# A minibinder at the strands and loops of a grass kinase

A phenylalanine sits on a short helical turn of our target, beside a glycine-rich stretch and a set of strands. The target is a non-specific serine/threonine protein kinase from the grasses (Poaceae), possibly just one domain of it, and the binder is a 77-residue miniprotein. Nothing here comes from a binding experiment: every structure and every effect is a prediction.

The target sequence: MLVDETTEPMALPLSLLEYITNDFSGDREIGRGGFAVVYKGTIGDWAVAVKRLSNAFMDDKEFHREVQCLMRVKHKNVVRFLGYCADRQGSMEAYNGKLVMADVHQRLLCFEYIPKGSLDKYITDAYRGWRTCYKIIKGICEGLQFLHENHIIHLDLKPANILLDDSMAPKITDFGLSRCFDENQSRDITKTILGTMGYLAPEFREGGVITPSADLYSLGVIIIEILTRQKG

The starting binder: MRKGWRLISERELFIRAGDREYLLLLNEYESRSGRRYFVLWTAEAPVEGRTLTLQAETRDRREAERAAAHVAARLRR

Computed backbone of the complex, before any changes:
């Protein structure tokens, strides 16, 4: 079973992902970003999240890099990666009254489903005790430390990308903007600045500088929001 | 055709990049349940003997148009 703690992430057939999401039904949609739509799927009694990526915004190299990073990720405070799908099917499509061959390349990622949703809807909860605040802050810090020790910089850390399980334990998610770097690389510079205003480190926002410090800035903003119970 | 969907409309855009020309094809389909889907395909022109490649599929026309603009900009580079 895909959600067993001992099971390694694996390649998943497209037919399985189609079946468990009822052919990517809109009724199963639980989230949407600029690069992907996330669907709830069901395998027996277990719920999973199936992230379907858009080819317009991601090529094979980017997808393979993300999967390679996710294969190394297993931590109690990071959403568990269960598997991936890279499927290529041929079909015939109508064009100008003629049938033309079409290449349908599907790129999907499958994760554990986290039922309580994201931290951002709990930021302003006046009845949340200090123990819960501490648990959430500690878990995010531990999850981020794990990612950095594994040479992963998140680059889009924000309350919406922190999910809470039934025990209010935090789990970092949404690695679509993350960057893996090797052990000898201390920084990288990108010309494409993506992420969420209010959480972007100045050096990343202004110069595209990618280091673990970019995530630490975002974490600082999140911690302040948790402790003050105020967004922004 | 694709998932048994019925083709409602085709919208063509041809992009010239140097000596090459590309087709961006934004199709509108109706699913078996009556829902509308917008699909962006691309191919190097002329399309005869070439394969359309799926770039985006969405229920939101504006999202499909943004994907088309993004792909067009990438091809023009």
């Amino acid at each position: 079973m895909l959600v067993d703690e001992t099971t390694e992430p694996m390649a998943l057939p497209l037919s399985l992902l189609e079946y468990i999401t009822n052919d990517f039904s809109g009724d199963r949609e639980i989230g949407r970003g600029g690069f992907a739509v996330v669907y709830k799927g069901t395998i027996g009694d277990w719920a999973v999240a199936v992230k379907r990526l858009s080819n317009a915004f991601m090529d094979d190299k980017e997808f393979h890099r993300e999967v390679q990073c996710l294969m190394r990720v297993k931590h109690k405070n990071v959403v568990r990666f269960l598997g991936y799908c890279a499927d290529r099917q041929g079909s015939m499509e109508a064009y100008n009254g003629k049938l033309v061959m079409a290449d349908v390349h599907q790129r999907l990622l499958c994760f554990e489903y986290i039922p309580k949703g994201s931290l951002d809807k709990y930021i302003t909860d006046a009845y949340r005790g200090w123990r819960t605040c501490y648990k959430i802050i500690k878990g995010i810090c531990e999850g981020l430390q794990f990612l950095h020790e594994n040479h992963i910089i998140h680059l889009d850390l924000k309350p919406a990308n922190i999910l809470l399980d039934d025990s209010m334990a935090p789990k970092i998610t949404d690695f679509g903007l993350s960057r893996c770097f090797d052990e000898n690389q201390s920084r990288d510079i990108t010309k494409t600045i993506l992420g969420t205003m209010g959480y972007l480190a100045p050096e990343f926002r202004e110069g595209g500088v990618i280091t673990p410090s970019a995530d630490l800035y975002s974490l600082g903003v999140i911690i302040i929001e948790i402790l003050t119970r105020q967004k922004g | 055709m694709r998932k048994g969907w019925r083709l409602i409309s085709e919208r063509e855009l041809f992009i010239r990049a140097g000596d090459r020309e590309y087709l961006l094809l934004l199709n509108e389909y109706e699913s078996r349940s009556g829902r509308r889907y917008f699909v962006l395909w691309t191919a190097e022109a002329p399309v005869e003997g070439r394969t359309l490649t799926l770039q985006a599929e969405t229920r939101d026309r504006r999202e499909a148009e943004r994907a088309a603009a993004h792909v067009a900009a990438r091809l023009r580079r």

That phenylalanine is the target's Phe57, and the binder's helix lies against it. The binder's fourth strand pairs with the target's backbone around Met101 and Asp103, while its first two strands meet the target's Tyr95. Each step modifies the best design so far and is compared with it.

## Around the target's glycine-rich stretch and strand edge

We begin with E63Y, in the binder's helix, and the design is predicted to bind better. The glutamate made a salt bridge with the target's Arg32. The tyrosine reaches further, lying against the target's Arg32, Val37, Ser54 and Phe57 and hydrogen bonding to Ser54 and the Ala36 backbone. A ring with a polar tip seems to suit this partly greasy, partly polar recess. We carry Tyr63 forward.

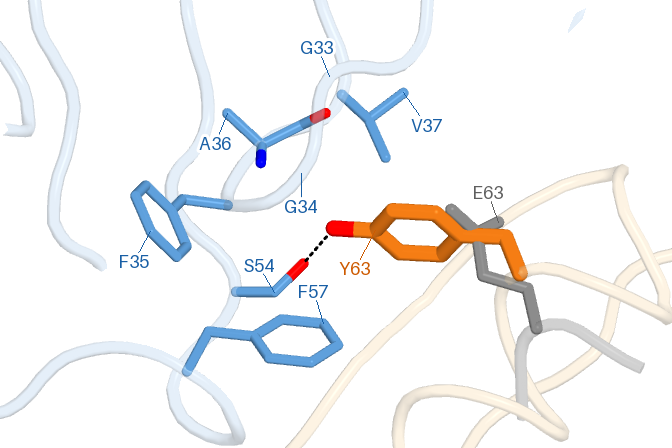
E63Y beside the target's Ala36, Val37, Ser54 and Phe57, with the old side chain gray, the new one orange and target residues blue. Here and below, any dashes link polar atoms that lie close in one sampled model; the description keeps to bonds found in a majority of the models.

Next comes L54M, on the binder's fourth strand, and predicted affinity holds steady. Methionine keeps the leucine's backbone hydrogen bonds to the target's Asn55 and Asp103 and its contact with Val104, and also reaches Gln106. Either hydrophobic side chain apparently serves, and leucine stays.

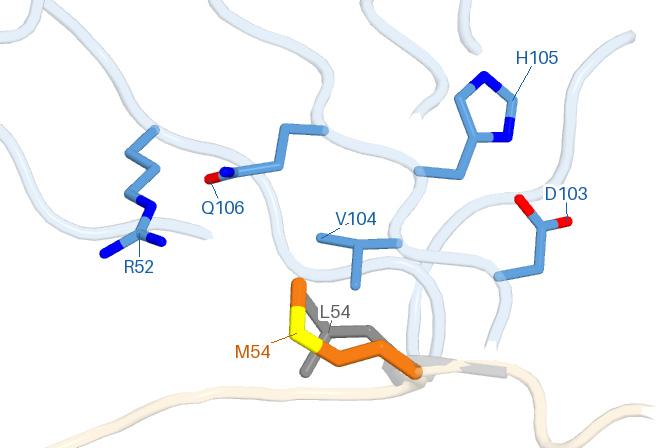
L54M with the target's Asp103, Val104 and Gln106.

The third step pairs R35N, on the third strand, with R59H, in the loop before the helix, and predicted affinity rises. Asn35 gives up the arginine's salt bridge to the target's Asp27. His59 preserves the hydrogen bond to the target's Gly26 backbone and adds contact with Ser25. Elsewhere, the binder's Tyr37, Glu57 and Tyr63 find hydrogen bonds to the target's Arg52, Gln106 and Phe35 backbone, respectively. We cannot divide the credit, and both substitutions go forward.

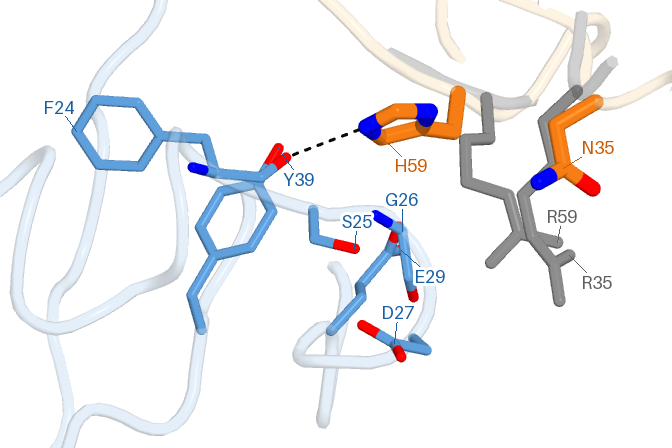
R35N and R59H with the target's Ser25, Gly26 and Asp27.

With D60Q, in the same loop, the model finds binding about as likely as before. The aspartate's salt bridge to the target's Arg32 gives way to a hydrogen bond from glutamine to the target's Glu29. One polar contact may simply compensate for the other. We keep Asp60.

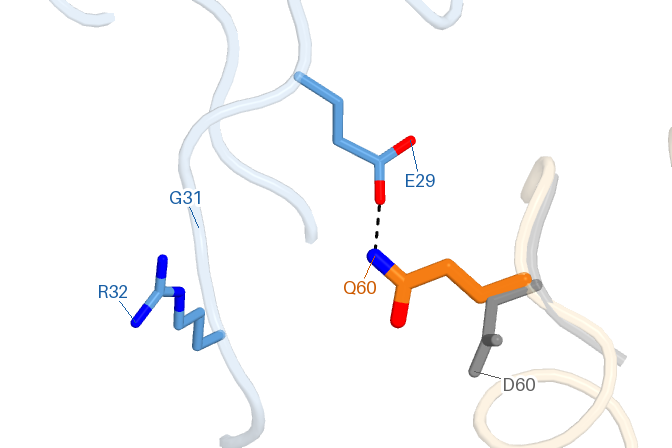
D60Q with the target's Glu29 and Arg32.

## Facing the target's Ala56 and Phe57

Near the end of the binder's helix we try R74Y, and predicted affinity falls. Arginine donated a hydrogen bond to the backbone of the target's Ala56, whereas tyrosine finds no lasting partner. The long, flexible arginine probably reaches a backbone oxygen that the rigid ring cannot, so it stays.

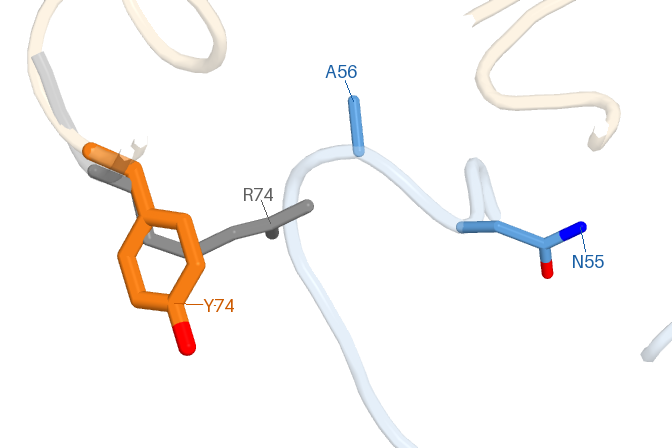
R74Y with the target's Asn55 and Ala56.

One turn earlier, H70Q makes no real difference to the prediction. Histidine and glutamine both rest against the target's Phe57, suggesting that this contact does not require a ring. The histidine remains.

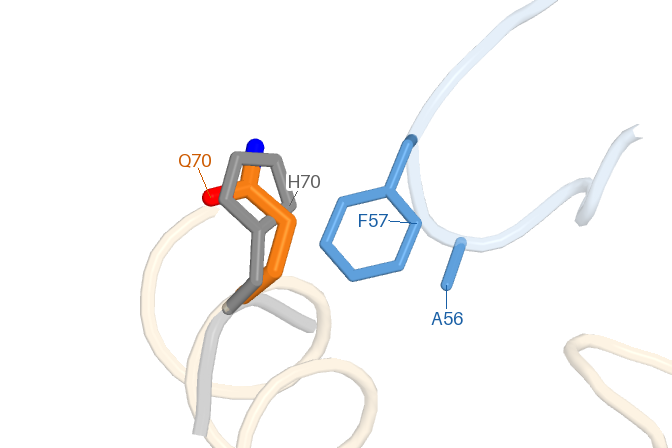
H70Q with the target's Ala56 and Phe57.

A56M, on the binder's fourth strand, is predicted to bind worse. The alanine only grazed the target's Ser54, and methionine extends to the target's Phe57. But the binder's Tyr63 now loses its hold on Ser54 and engages the target's Gly33. The extra bulk seems to displace a useful neighbor, so we retain alanine.

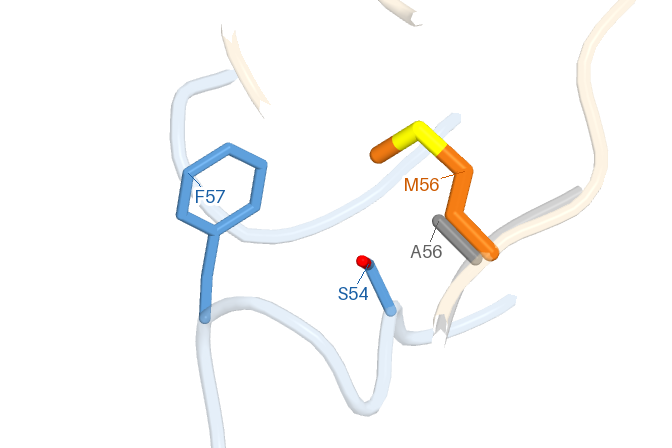
A56M with the target's Ser54 and Phe57.

Back on the helix, R66L makes the design less likely to bind, by the model. Arginine hydrogen bonded to the backbone of the target's Gly34, while leucine merely brushes the target's Phe57. The binder's Tyr63 also loses its bond to the target's Phe35 backbone. Exposed backbone in a glycine-rich stretch plausibly calls for a donor, which leucine lacks. Arg66 stays.

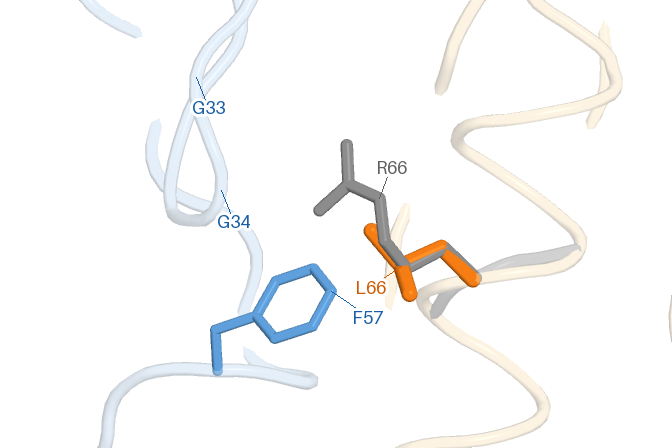
R66L with the target's Gly33, Gly34 and Phe57.

## The paired strand and its surroundings

Now we combine L52N and Q55Y, both on the fourth strand, and predicted affinity drops. Leu52 covered the target's Val100 and Ala102; asparagine loses Val100, though it still bonds to the backbone of Met101 and Asp103. Tyr55 keeps the glutamine's backbone pairing with the target's Ala56 but loses that with Asn55. The whole binder shifts, and its Glu12 leaves the target's Tyr95. Either substitution could be responsible, and neither is kept.

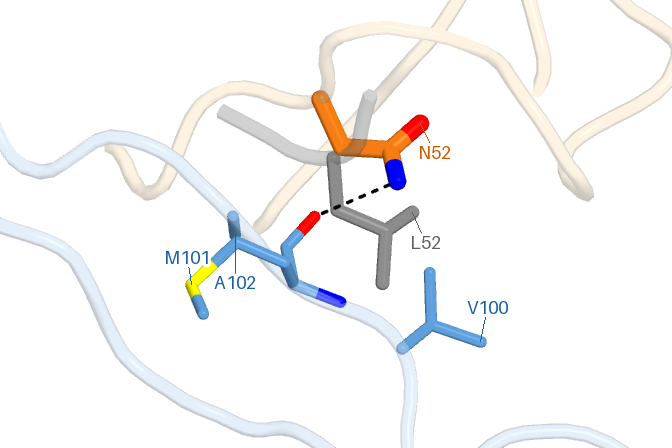
L52N with the target's Val100, Met101 and Ala102, the old binder laid onto the new pose.

A67Y, in the middle of the helix, is predicted to bind far worse. Both side chains touch the target's Phe57, so the large ring gains no new partner. Further off, the binder's Tyr37, Glu57 and His59 lose contacts. A likely reading is that alanine lets the helix sit close to the target, and tyrosine crowds it. Alanine stays.

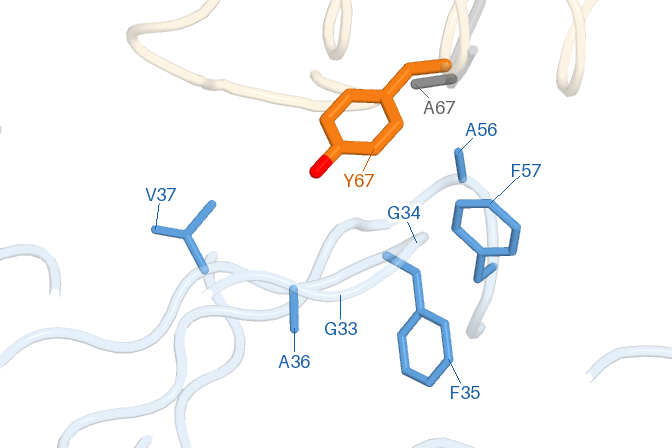
A67Y with the target's Ala56, Phe57 and the stretch from Gly33 to Val37.

For V47L, in the loop before the fourth strand, predicted affinity is essentially unchanged. Leucine meets the target's Tyr95 and Val100 just as valine did. This hydrophobic patch seems to accept either size, and we stay with valine.

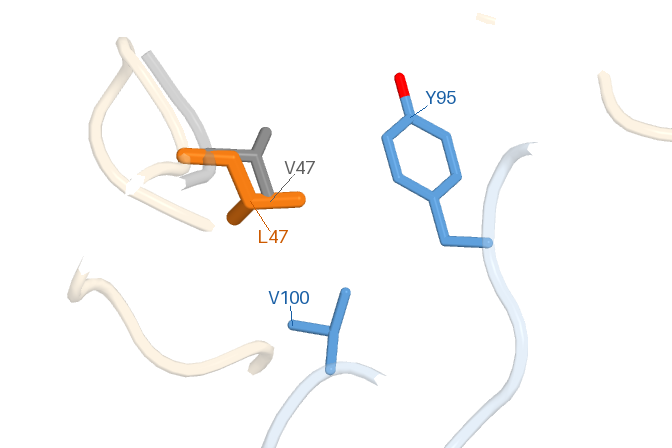
V47L with the target's Tyr95 and Val100.

Putting N27F, on the second strand, together with A56H sends predicted affinity sharply down. The binder's Phe27, like the asparagine, only skims the target near Ala94. His56 turns the alanine's faint contact with the target's Ser54 into a hydrogen bond, and the binder's Tyr63 again engages the target's Gly33. That echoes A56M and hints at crowding, although Phe27 may share the blame. Both are dropped.

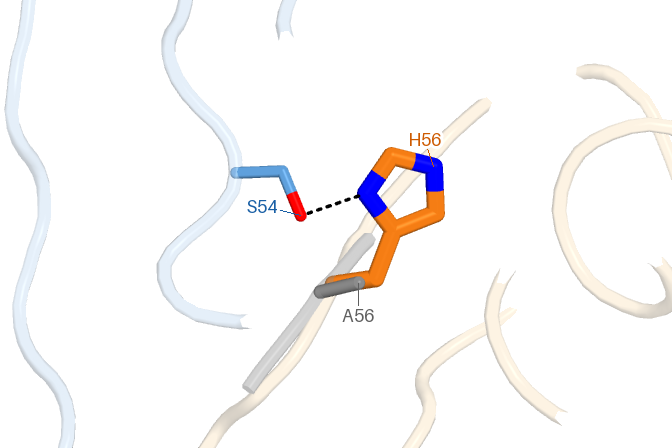
A56H with the target's Ser54.

## The binder's loop before the helix

E57D, at the end of the fourth strand, comes with H59N, and the pair is predicted to bind worse. The shorter aspartate keeps the salt bridge to the target's Arg52 but loses the glutamate's close packing there and its hydrogen bond to Gln106. Asn59 leaves the target's Ser25 and Gly26 to bond with Arg32. The binder's Tyr63 also loses the target's Ala36 and Val37. We keep neither substitution.

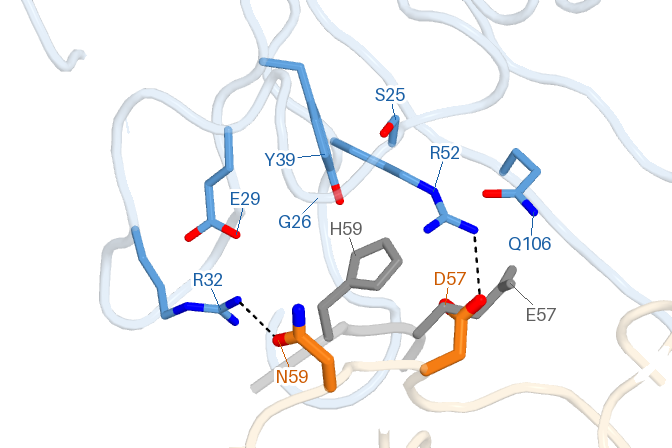
E57D and H59N with the target's Ser25, Gly26, Arg32, Arg52 and Gln106.

When H59N is paired with Y63E, binding becomes far less likely, by the model. Asn59 again trades the target's Ser25 and Gly26 for Arg32. Glu63 restores the original salt bridge to Arg32 but abandons the tyrosine's contacts with the target's Phe35, Ala36, Val37, Ser54 and Phe57. Given our first step, losing the ring is the probable cause. The pair is set aside.

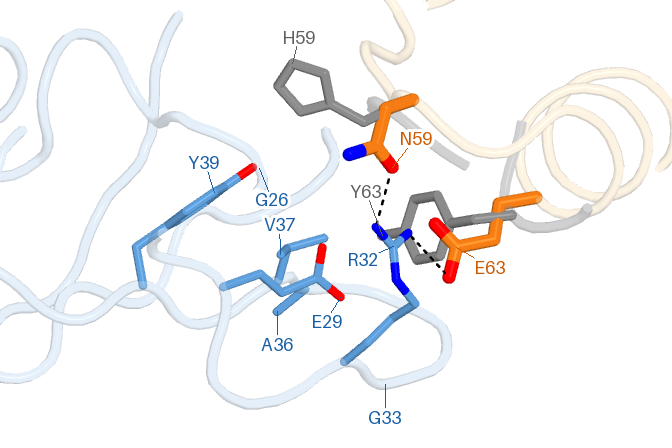
H59N and Y63E with the target's Gly26, Arg32, Ala36 and Val37.

Then we take H59N alone, and predicted affinity stays about level. Asparagine loses the histidine's hydrogen bond to the target's Gly26 but still touches that residue, and it bonds to the target's Tyr39. This tolerance points to E57D and Y63E as the main costs in the two preceding steps, though substitutions can interact. The binder's Tyr37 and Glu57 lose their bonds to the target's Arg52 and Gln106 here too, so those bonds look dispensable. His59 stays.

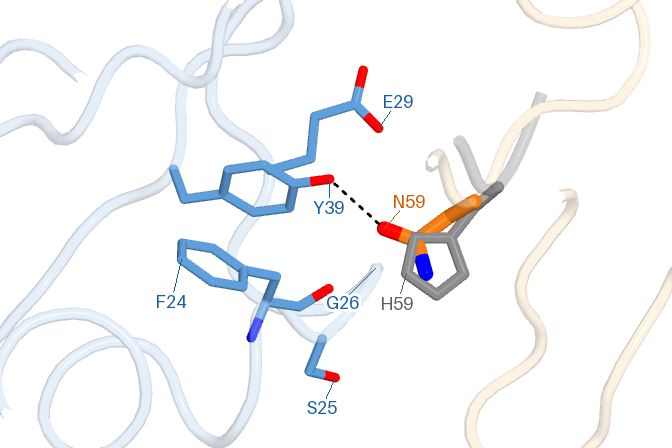
H59N with the target's Ser25, Gly26 and Tyr39.

## Around the target's Tyr95

E10A, on the binder's first strand, leaves the prediction much as it was. Glutamate had only glancing contact with the target's Ala94, Tyr95 and Asn96, and alanine makes none that persists. There was apparently little to lose, and Glu10 remains.

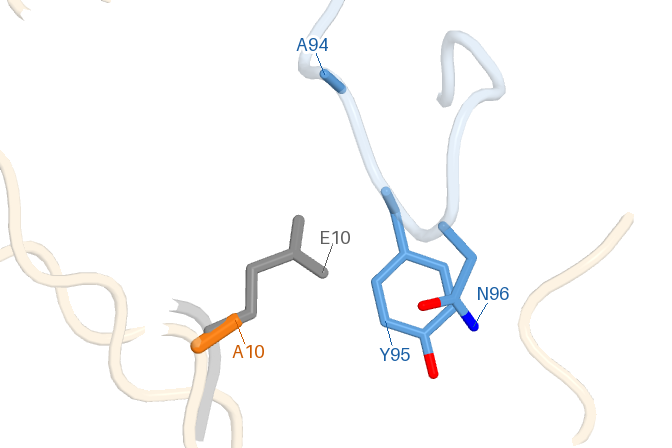
E10A with the target's Ala94, Tyr95 and Asn96.

L23V, on the second strand, joins A67S in the helix, and the design is predicted to bind much worse. Valine no longer reaches the target's Tyr95, as leucine did. Serine touches the target's Phe57, as alanine did, but the binder's Tyr63 loses its hydrogen bonds to the target's Ser54 and Phe35 backbone. Lost hydrophobic cover or a hydroxyl in a snug spot could each be costly, and we cannot separate them. Both are discarded.

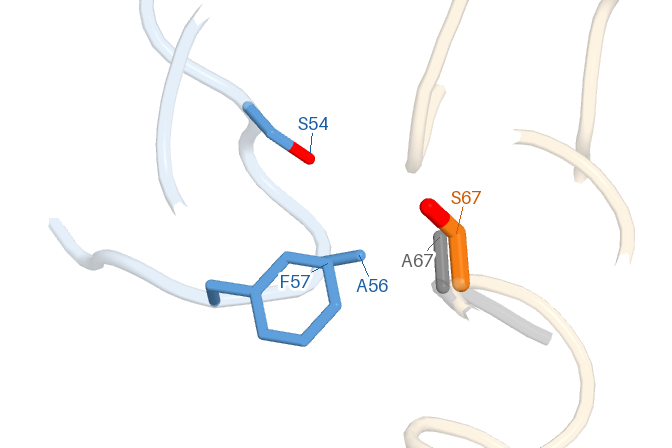
A67S with the target's Ser54, Ala56 and Phe57.

With Y29K, also on the second strand, the design is more likely to bind, by the model. In the best design so far, the tyrosine hardly reaches the target's Glu93, whereas lysine forms a salt bridge with it. The binder's Met1 also settles against the target's Ala94 and Leu99, and its Arg2 against Val104. A flexible positive side chain seems a better match for this acidic residue. We keep Lys29.

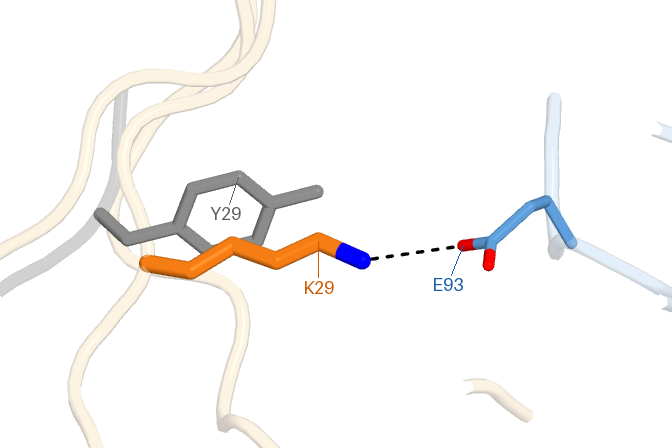
Y29K with the target's Glu93.

## What this target wants from a binder

The best design overall carries Y29K, R35N, R59H and E63Y. It is predicted to bind far better than the starting design, and the model is confident of its interface.

The final binder: MRKGWRLISERELFIRAGDREYLLLLNEKESRSGNRYFVLWTAEAPVEGRTLTLQAETHDRRYAERAAAHVAARLRR

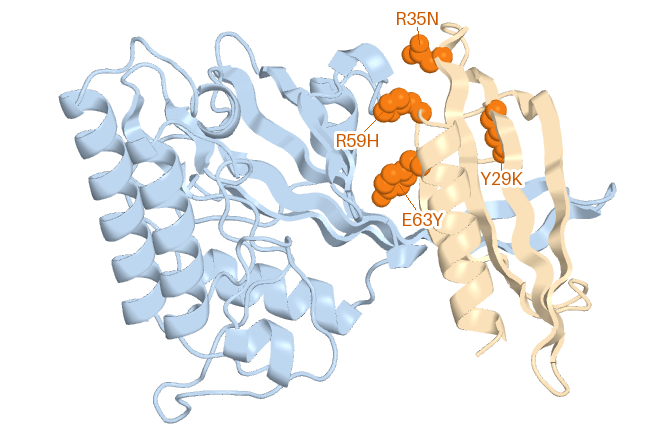
The whole final complex, with the target pale blue, the binder pale orange and side chains that differ from the start as orange spheres.

On the binder's helix, the predictions favor tyrosine at position 63, filling the recess by the target's Val37, Ser54 and Phe57 and hydrogen bonding along its rim. They favor small side chains nearby, at binder positions 56 and 67, where added bulk lowers predicted affinity. Arginines at 66 and 74 supply donors to the backbone of the target's Gly34 and Ala56, and the hydrophobic or aromatic replacements tried there fare worse.

Along the fourth strand, the favored design keeps its backbone pairing, with the binder's Leu52 and Leu54 covering the target's Val100, Ala102 and Val104. The binder's Leu23, Leu25 and Val47 surround the target's Tyr95. Shortening Leu23 or making Leu52 polar looks risky, though each was tried only alongside another substitution.

Among charges, the predictions favor lysine at binder position 29, opposite the target's Glu93, and probably the longer glutamate at 57, opposite its Arg52. Binder positions 10, 47, 54, 59, 60 and 70 tolerate the single substitutions tried on the best design so far, apart from the unresolved role of R59H in its pair. Above all, the predictions argue against crowding the binder's Tyr63 or trading its ring for a salt bridge.